Q: The target is a bacterial mRNA interferase toxin of the RelE/StbE family, from a type II toxin-antitoxin system: MSRPVPVYHRNFEKQLAKLPQKQRDKAIDAIEEFVSNPLRPSLRVHALKGKWSGYISISAGGDLRLHFKPVNGNKILFVAVGTHAQLYR

The starting binder is a nanobody: QVQLVESGGGLVQPGGSLRLSCAASGFNVEDGRMIWVRQAPGKGPEWIAYIRLGLSINRDDSTKGRFTISRDNAKNTLYLQMTSLKPEDTALYYCARRRPRSDDYDYRGPGTQVTVSS

Folding the sequences together gives this model.
């Protein structure tokens, strides 16, 4: 049994770098929480539909969301981070 | 036993560069929530950069673009690359490991002095 291993798409890194510092910290906290306990209710883990079909969302608090997909092995690829408005533009 | 030992400080002219090192033992830096902190005389500590889960983040806009955190997992060493140094960068620089979900840290090194002067 392996914990999920986060890996990061260049788009995720660019979006993360543009967030205010407090939101960047919250986003990284959410990844850490998911790796440790993916069933934590505050993460609001759910599969996405439409434009984001095949991706999974986790909440970093407030309107801040991270989108990822499982990839080869136990890796999870984070592809986007932002508020709901930012991610659905 | 966890230990962090900084090196690479010294006297440098304005506009110069330094690379600070933080050698770790007792844990793997790859697994840690590592930060660089500086403290100038008469000022509080300032978090300048961190690396968590493989992500490198600058936390102080005043150093944005001039300082870069990195690590070498094989050497179990954290680095701070400093460029375009200014007199206001003069401080004691130390690395630390943060507790999860806390602004606190459980271990820090003794620090290495950086002095930027003509």
């Amino acid at each position: 049994m392996s914990r999920p291993v986060p890996v990061y798409h260049r788009n995720f890194e660019k979006q993360l770098a543009k967030l205010p510092q407090k939101q960047r910290d919250k986003a990284i906290d959410a990844i850490e929480e998911f790796v440790s306990n993916p069933l934590r209710p505050s993460l609001r883990v759910h599969a996405l539909k439409g434009k984001w079909s095949g991706y999974i969302s986790i909440s970093a608090g407030g309107d801040l969301r991270l989108h990822f997909k499982p990839v080869n092995g136990n890796k999870i690829l984070f592809v986007a981070v932002g508020t709901h408005a930012q991610l659905y533009r | 036993q966890v230990q962090l030992v900084e090196s690479g400080g010294g006297l440098v002219q304005p506009g110069g560069s330094l690379r600070l090192s933080c050698a770790a033992s007792g844990f793997n830096v790859e697994d840690g929530r590592m930060i660089w902190v500086r403290q100038a005389p008469g000022k509080g500590p300032e978090w300048i950069a961190y690396i968590r889960l493989g992500l490198s983040i600058n936390r102080d806009d005043s150093t944005k673009g001039r300082f870069t955190i990195s690590r070498d997992n094989a050497k179990n060493t954290l680095y701070l690359q400093m460029t375009s140094l200014k007199p206001e960068d003069t401080a004691l620089y130390y690395c630390a490991r943060r507790r999860p979900r806390s602004d606190d840290y459980d271990y820090r090194g003794p620090g290495t002095q950086v002095t930027v002067s003509s």

What is the site like?

A: It is mostly helical, with hydrophobic target residues Y8, L16, I28 and I31 alongside acidic D25, D29, E32 and E33. Numbering is sequential along each chain, not an antibody scheme. All structures and binding outcomes here are computed, not measured.

Q: Could you tell me whether the binder swaps Y50D and L55Y improve affinity?

A: No, predicted affinity drops. In CDR2, Y50 hydrogen-bonds to target D25 and touches I28, while L55 nestles against target Y8, L16 and I28. The variant has no reliable pose, but an aspartate near D25 plausibly invites repulsion.

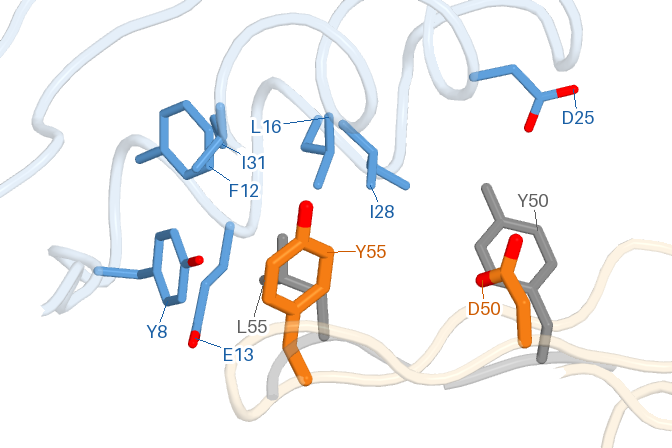
Y50D and L55Y near target Y8, L16, D25 and I28, with old side chains gray, new ones orange and target residues blue. Here and below, any dashes link polar atoms that lie close in one sampled model; a bond that most other predictions lack is treated as absent in the text.

Q: Quick check on L55M with R101N: gain, loss, or wash?

A: A predicted loss. R101, in CDR3, forms a salt bridge with target E33, though it also lies near positive R40. Asparagine gives up that charge, but with no dependable pose, either swap could be responsible.

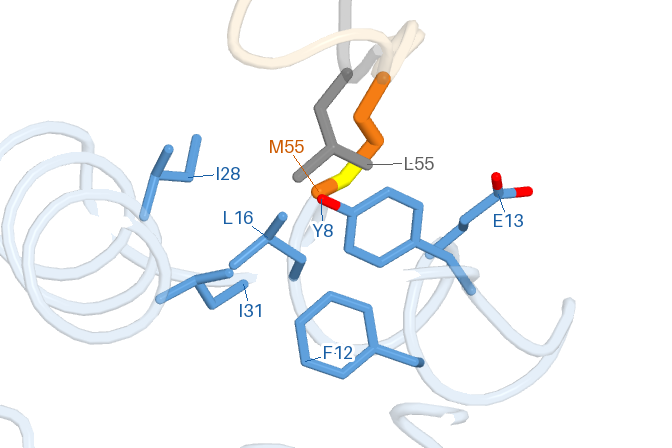
L55M beside target Y8, L16 and I28.

Q: Would a variant with Y50D, R52N and R101A be preferred over the start?

A: No, the start is predicted to bind better. Binder R52 pairs with target D29 and E32. The variant's placement is uncertain, but removing two arginines and adding an acid probably suits this acidic helix poorly.

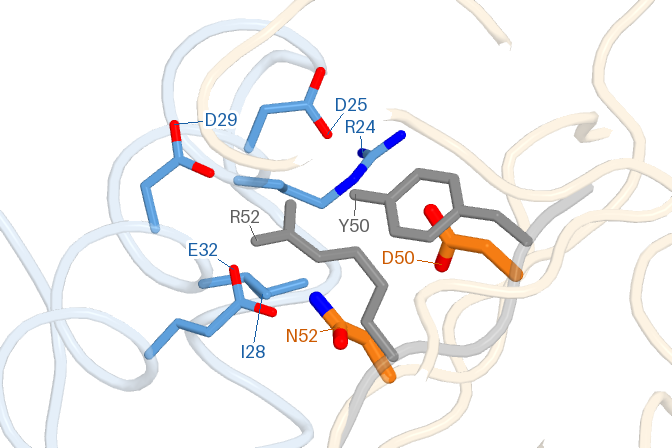
Y50D and R52N near target D25, D29 and E32.

Q: Do R52D, L53I and N58I improve affinity?

A: No, modelled affinity falls. Binder L53 rests on target I31 and E32, with a backbone hydrogen bond to Y8, while N58 only grazes target R24. No clear pose emerges; reversing R52's charge beside two acids is one suspect.

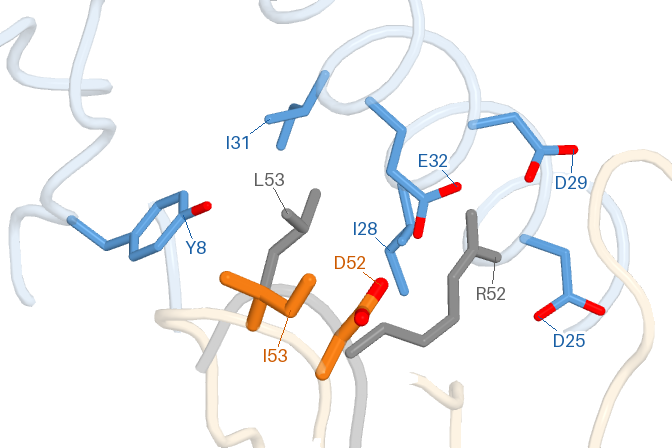
R52D and L53I near target Y8, D29, I31 and E32.

Q: L53F, L55W and R101H: gain, loss, or wash?

A: A computed loss. Both leucines sit against hydrophobic target side chains, where large rings may not fit. Without a trustworthy pose, that remains an inference.

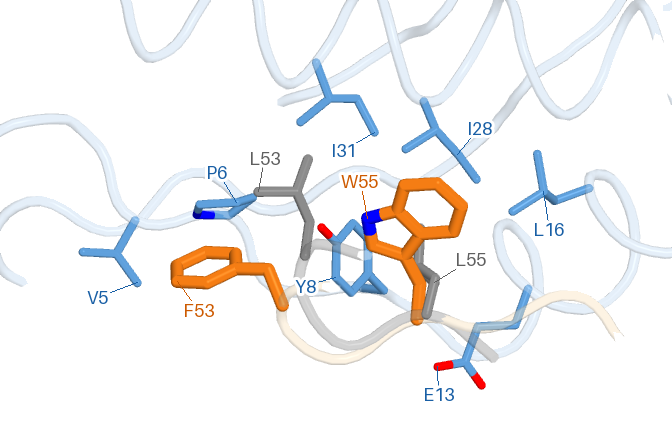
L53F and L55W laid onto the earlier pose, near target Y8, L16 and I31.

Q: Would N28T, S56A and I57Y be preferred?

A: Yes, this variant is predicted to bind better and becomes the current lead. Binder Y57 keeps isoleucine's contacts with target L16 and R24 and also reaches I28. That extra packing may help. Neither other position makes steady contact before or after, though their contribution can't be excluded.

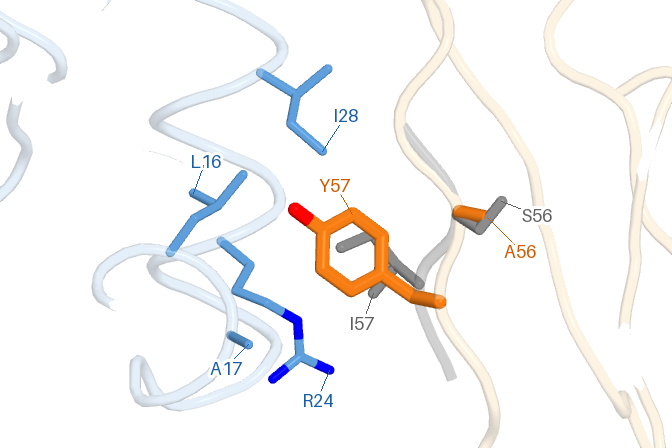
S56A and I57Y near target L16, R24 and I28.

Q: Does adding L53H and Y57P improve affinity?

A: No, predicted affinity drops sharply, and the pose becomes uncertain. Histidine brings polarity to a hydrophobic contact, while proline removes the ring lying against target L16, R24 and I28 and may distort CDR2.

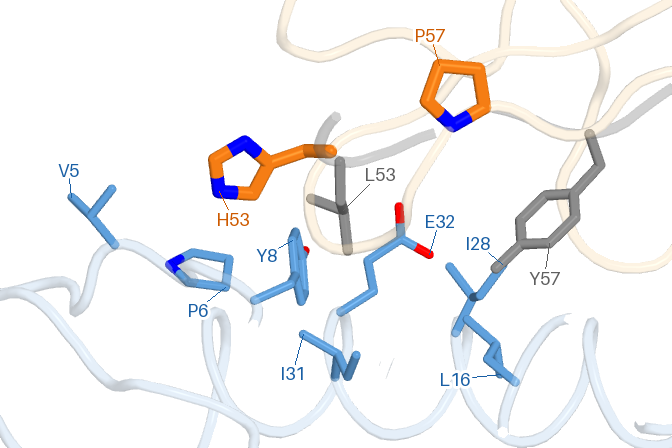
L53H and Y57P laid onto the earlier pose, near target Y8, L16 and I28.

Q: Gain, loss, or wash for Y50F, R52L and Y57I?

A: A large predicted loss, with no reliable placement. Phenylalanine lacks the hydroxyl for bonding to target D25, and leucine cannot form salt bridges with D29 and E32. Losing those polar groups may matter more than restoring the binder's original I57.

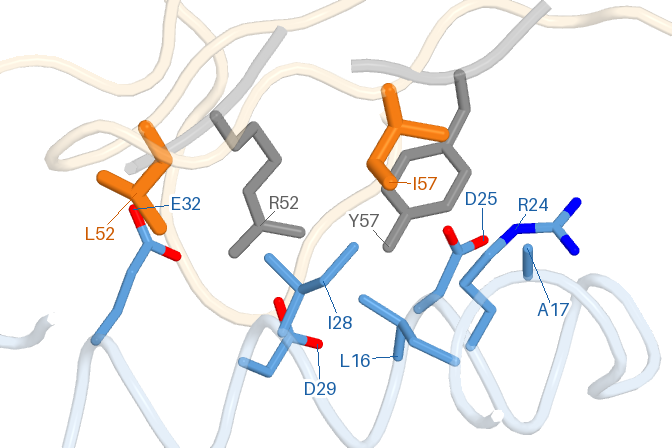
R52L and Y57I near target L16, I28, D29 and E32.

Q: Would R33N with R52S be preferred over the current lead?

A: No, the current lead is expected to bind better. R33, in CDR1, and R52 both trade salt bridges for hydrogen bonds to target E32. The pose shifts, bringing binder L53 to target P6 and binder R59 to target Q21 and D25, apparently too little compensation.

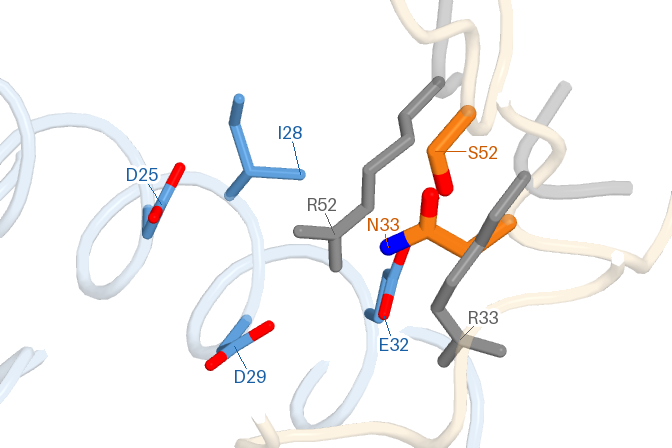
R33N and R52S near target D29 and E32.

Q: Can you say whether L53Y and Y57R improve affinity?

A: No gain: computed affinity falls steeply, and the binder can't be placed with confidence. Tyrosine may crowd leucine's spot by target I31 and E32, and arginine may be repelled by target R24.

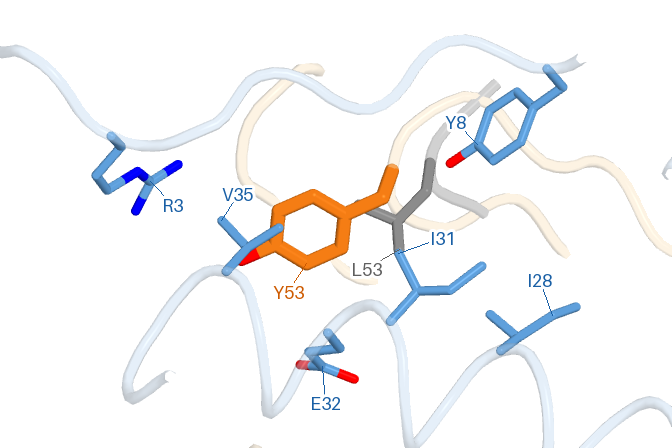
L53Y beside target Y8, I31, E32 and V35.

Q: What about R33K, L55Y and Y57L: gain, loss, or wash?

A: A heavy predicted loss, with the new contacts unresolved. Lysine keeps the charge but may miss arginine's link to target E32. Tyrosine may be too bulky between target Y8 and L16, and leucine offers less packing surface than binder Y57.

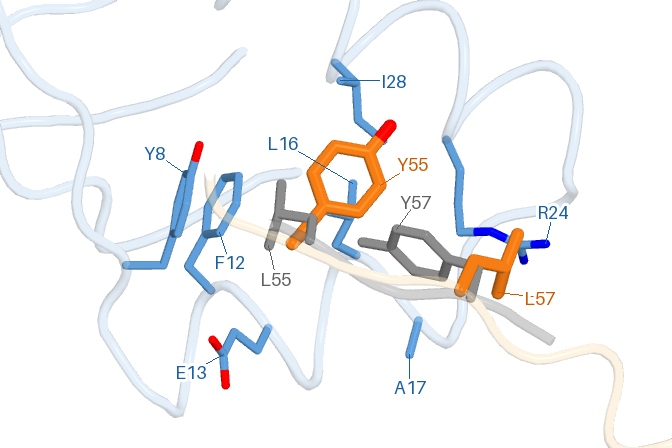
L55Y and Y57L laid onto the earlier pose, near target Y8, L16 and R24.

Q: Is R52S with L55F preferable?

A: No, the current lead is predicted to bind far better. Serine forfeits salt bridges to target D29 and E32, and phenylalanine puts another ring where L55 fits. Crowding is plausible, but there is no dependable pose to show it.

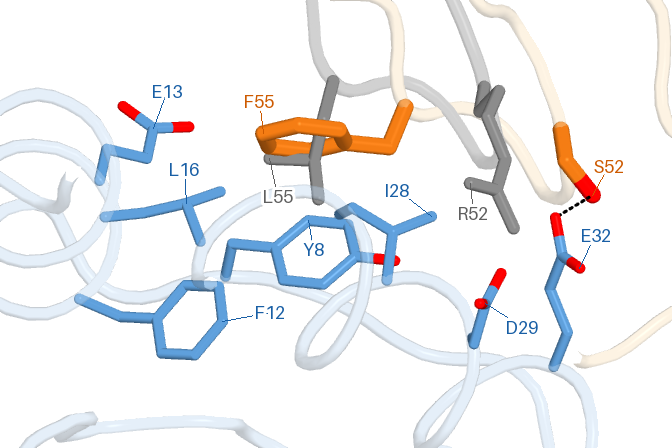
R52S and L55F near target Y8, L16, D29 and E32.

Q: Do R52I and L55M raise affinity?

A: No, modelled affinity drops a long way, leaving no clear pose. Isoleucine offers target D29 and E32 no polar partner, and flexible methionine may fit against target Y8, L16 and I28 less snugly than leucine.

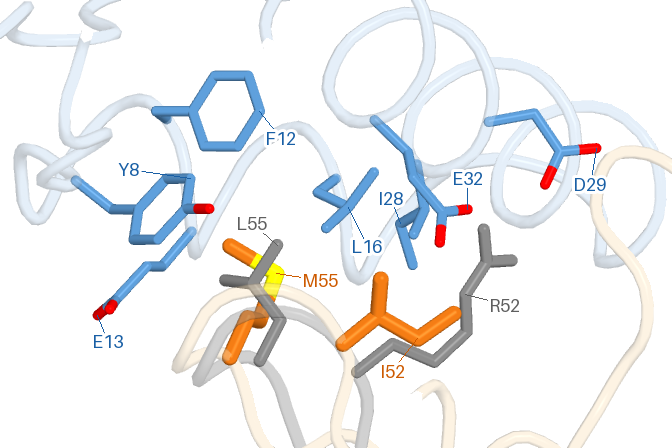
R52I and L55M near target Y8, L16, I28 and E32.

Q: R52S with Y57V: gain, loss, or wash?

A: A predicted gain, making this the current lead. S52 hydrogen-bonds to target E32 in place of arginine's salt bridges, and V57 only brushes target R24, D25 and I28. The pose shifts: binder D31 pairs with target R3, and binder Y50 settles against target D25 and I28. Since R52S loses in other combinations, its value seems to depend on its partners; two smaller side chains may let the binder reseat.

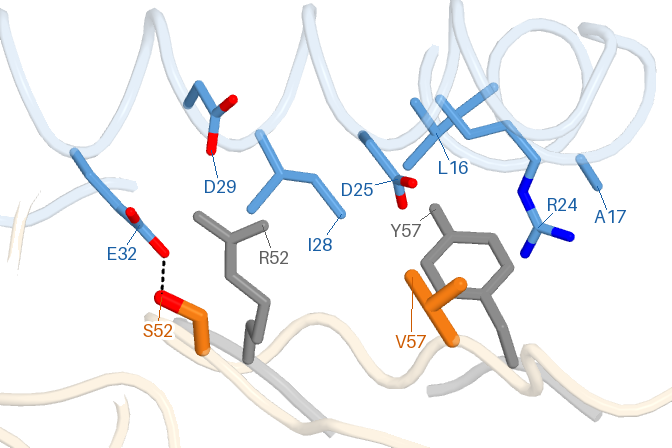
R52S and Y57V near target R24, D25, I28 and E32.

Q: Would G32Y with V57I be preferred over that?

A: Yes, it is predicted to bind better and takes over as the current lead. Binder position 32 makes no steady contact either way, and I57 lightly touches target L16, Q21 and I28. Binder D31 loses its bridge to target R3, and binder R59 its packing against target D25. These contacts don't explain the gain.

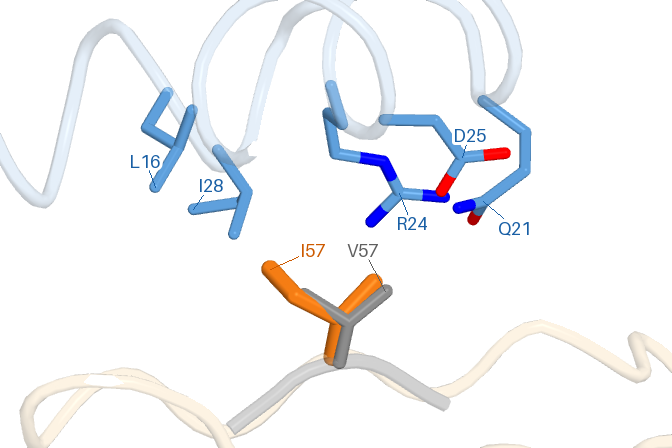
V57I near target L16, Q21 and I28.

Q: Do L55M, N58T and R101H improve affinity?

A: No, predicted affinity drops. M55 keeps target Y8 and I28 but loses L16, while T58 remains marginal. H101 replaces a like-charge encounter with target R40 by a hydrogen bond to S36. Binder W47 and D60 gain contacts around target Q21 and R24, but binder R59 loses its salt bridge to target D25. The losses may outweigh the additions.

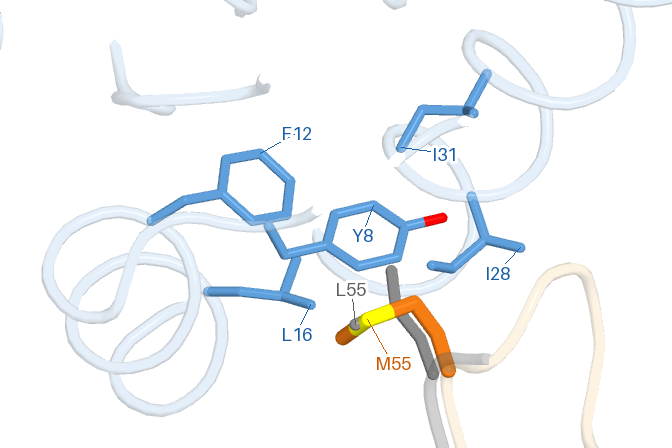
L55M among target Y8, F12, L16 and I28.

Q: R33G, S52Y and S102G: gain, loss, or wash?

A: A large computed loss, without a reliable pose. Glycine removes R33's salt bridges to target D29 and E32, and tyrosine may overfill serine's place beside E32. Binder S102 has no steady contact to lose.

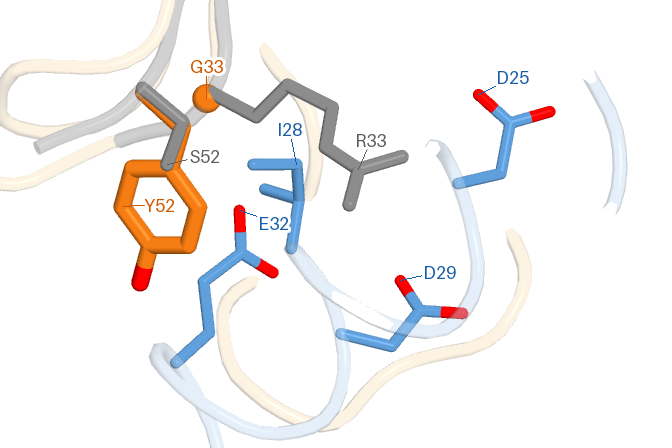
R33G and S52Y laid onto the earlier pose, near target D29 and E32.

Q: Which design comes out best overall?

A: The one carrying N28T, G32Y, R52S and S56A, with position 57 back at isoleucine. It has a confidently modelled interface and is predicted to bind far better than the start: QVQLVESGGGLVQPGGSLRLSCAASGFTVEDYRMIWVRQAPGKGPEWIAYISLGLAINRDDSTKGRFTISRDNAKNTLYLQMTSLKPEDTALYYCARRRPRSDDYDYRGPGTQVTVSS

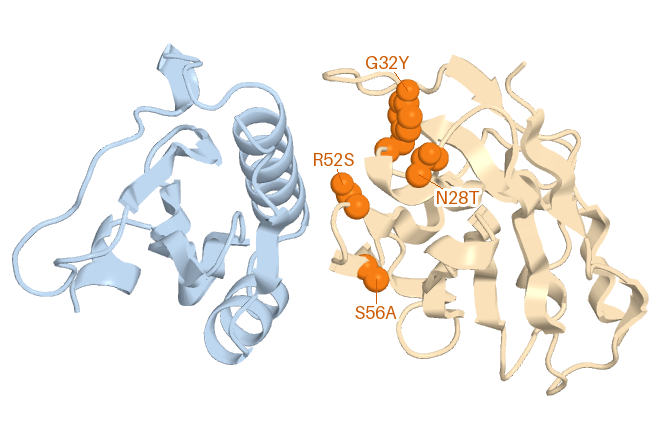
The final complex, with the target pale blue, the binder pale orange and side chains that differ from the start as orange spheres.

Q: So what does this target want from a binder?

A: The predictions favor a leucine-sized hydrophobic core bordered by positive and polar groups. Binder L53 covers target P6, I31 and E32 and makes a backbone hydrogen bond to Y8, while L55 meets target Y8, L16 and I28. Binder R33 and R98 pair with target D29 and E32, and R59 with target D25. Y50 offers a hydrogen bond to target D25, and small S52 one to E32, an arrangement favored with valine or isoleucine at binder position 57.

They disfavor variants that replace either leucine, give up R33, or put acids opposite the acidic helix. Every variant combines swaps, so these are patterns rather than isolated effects.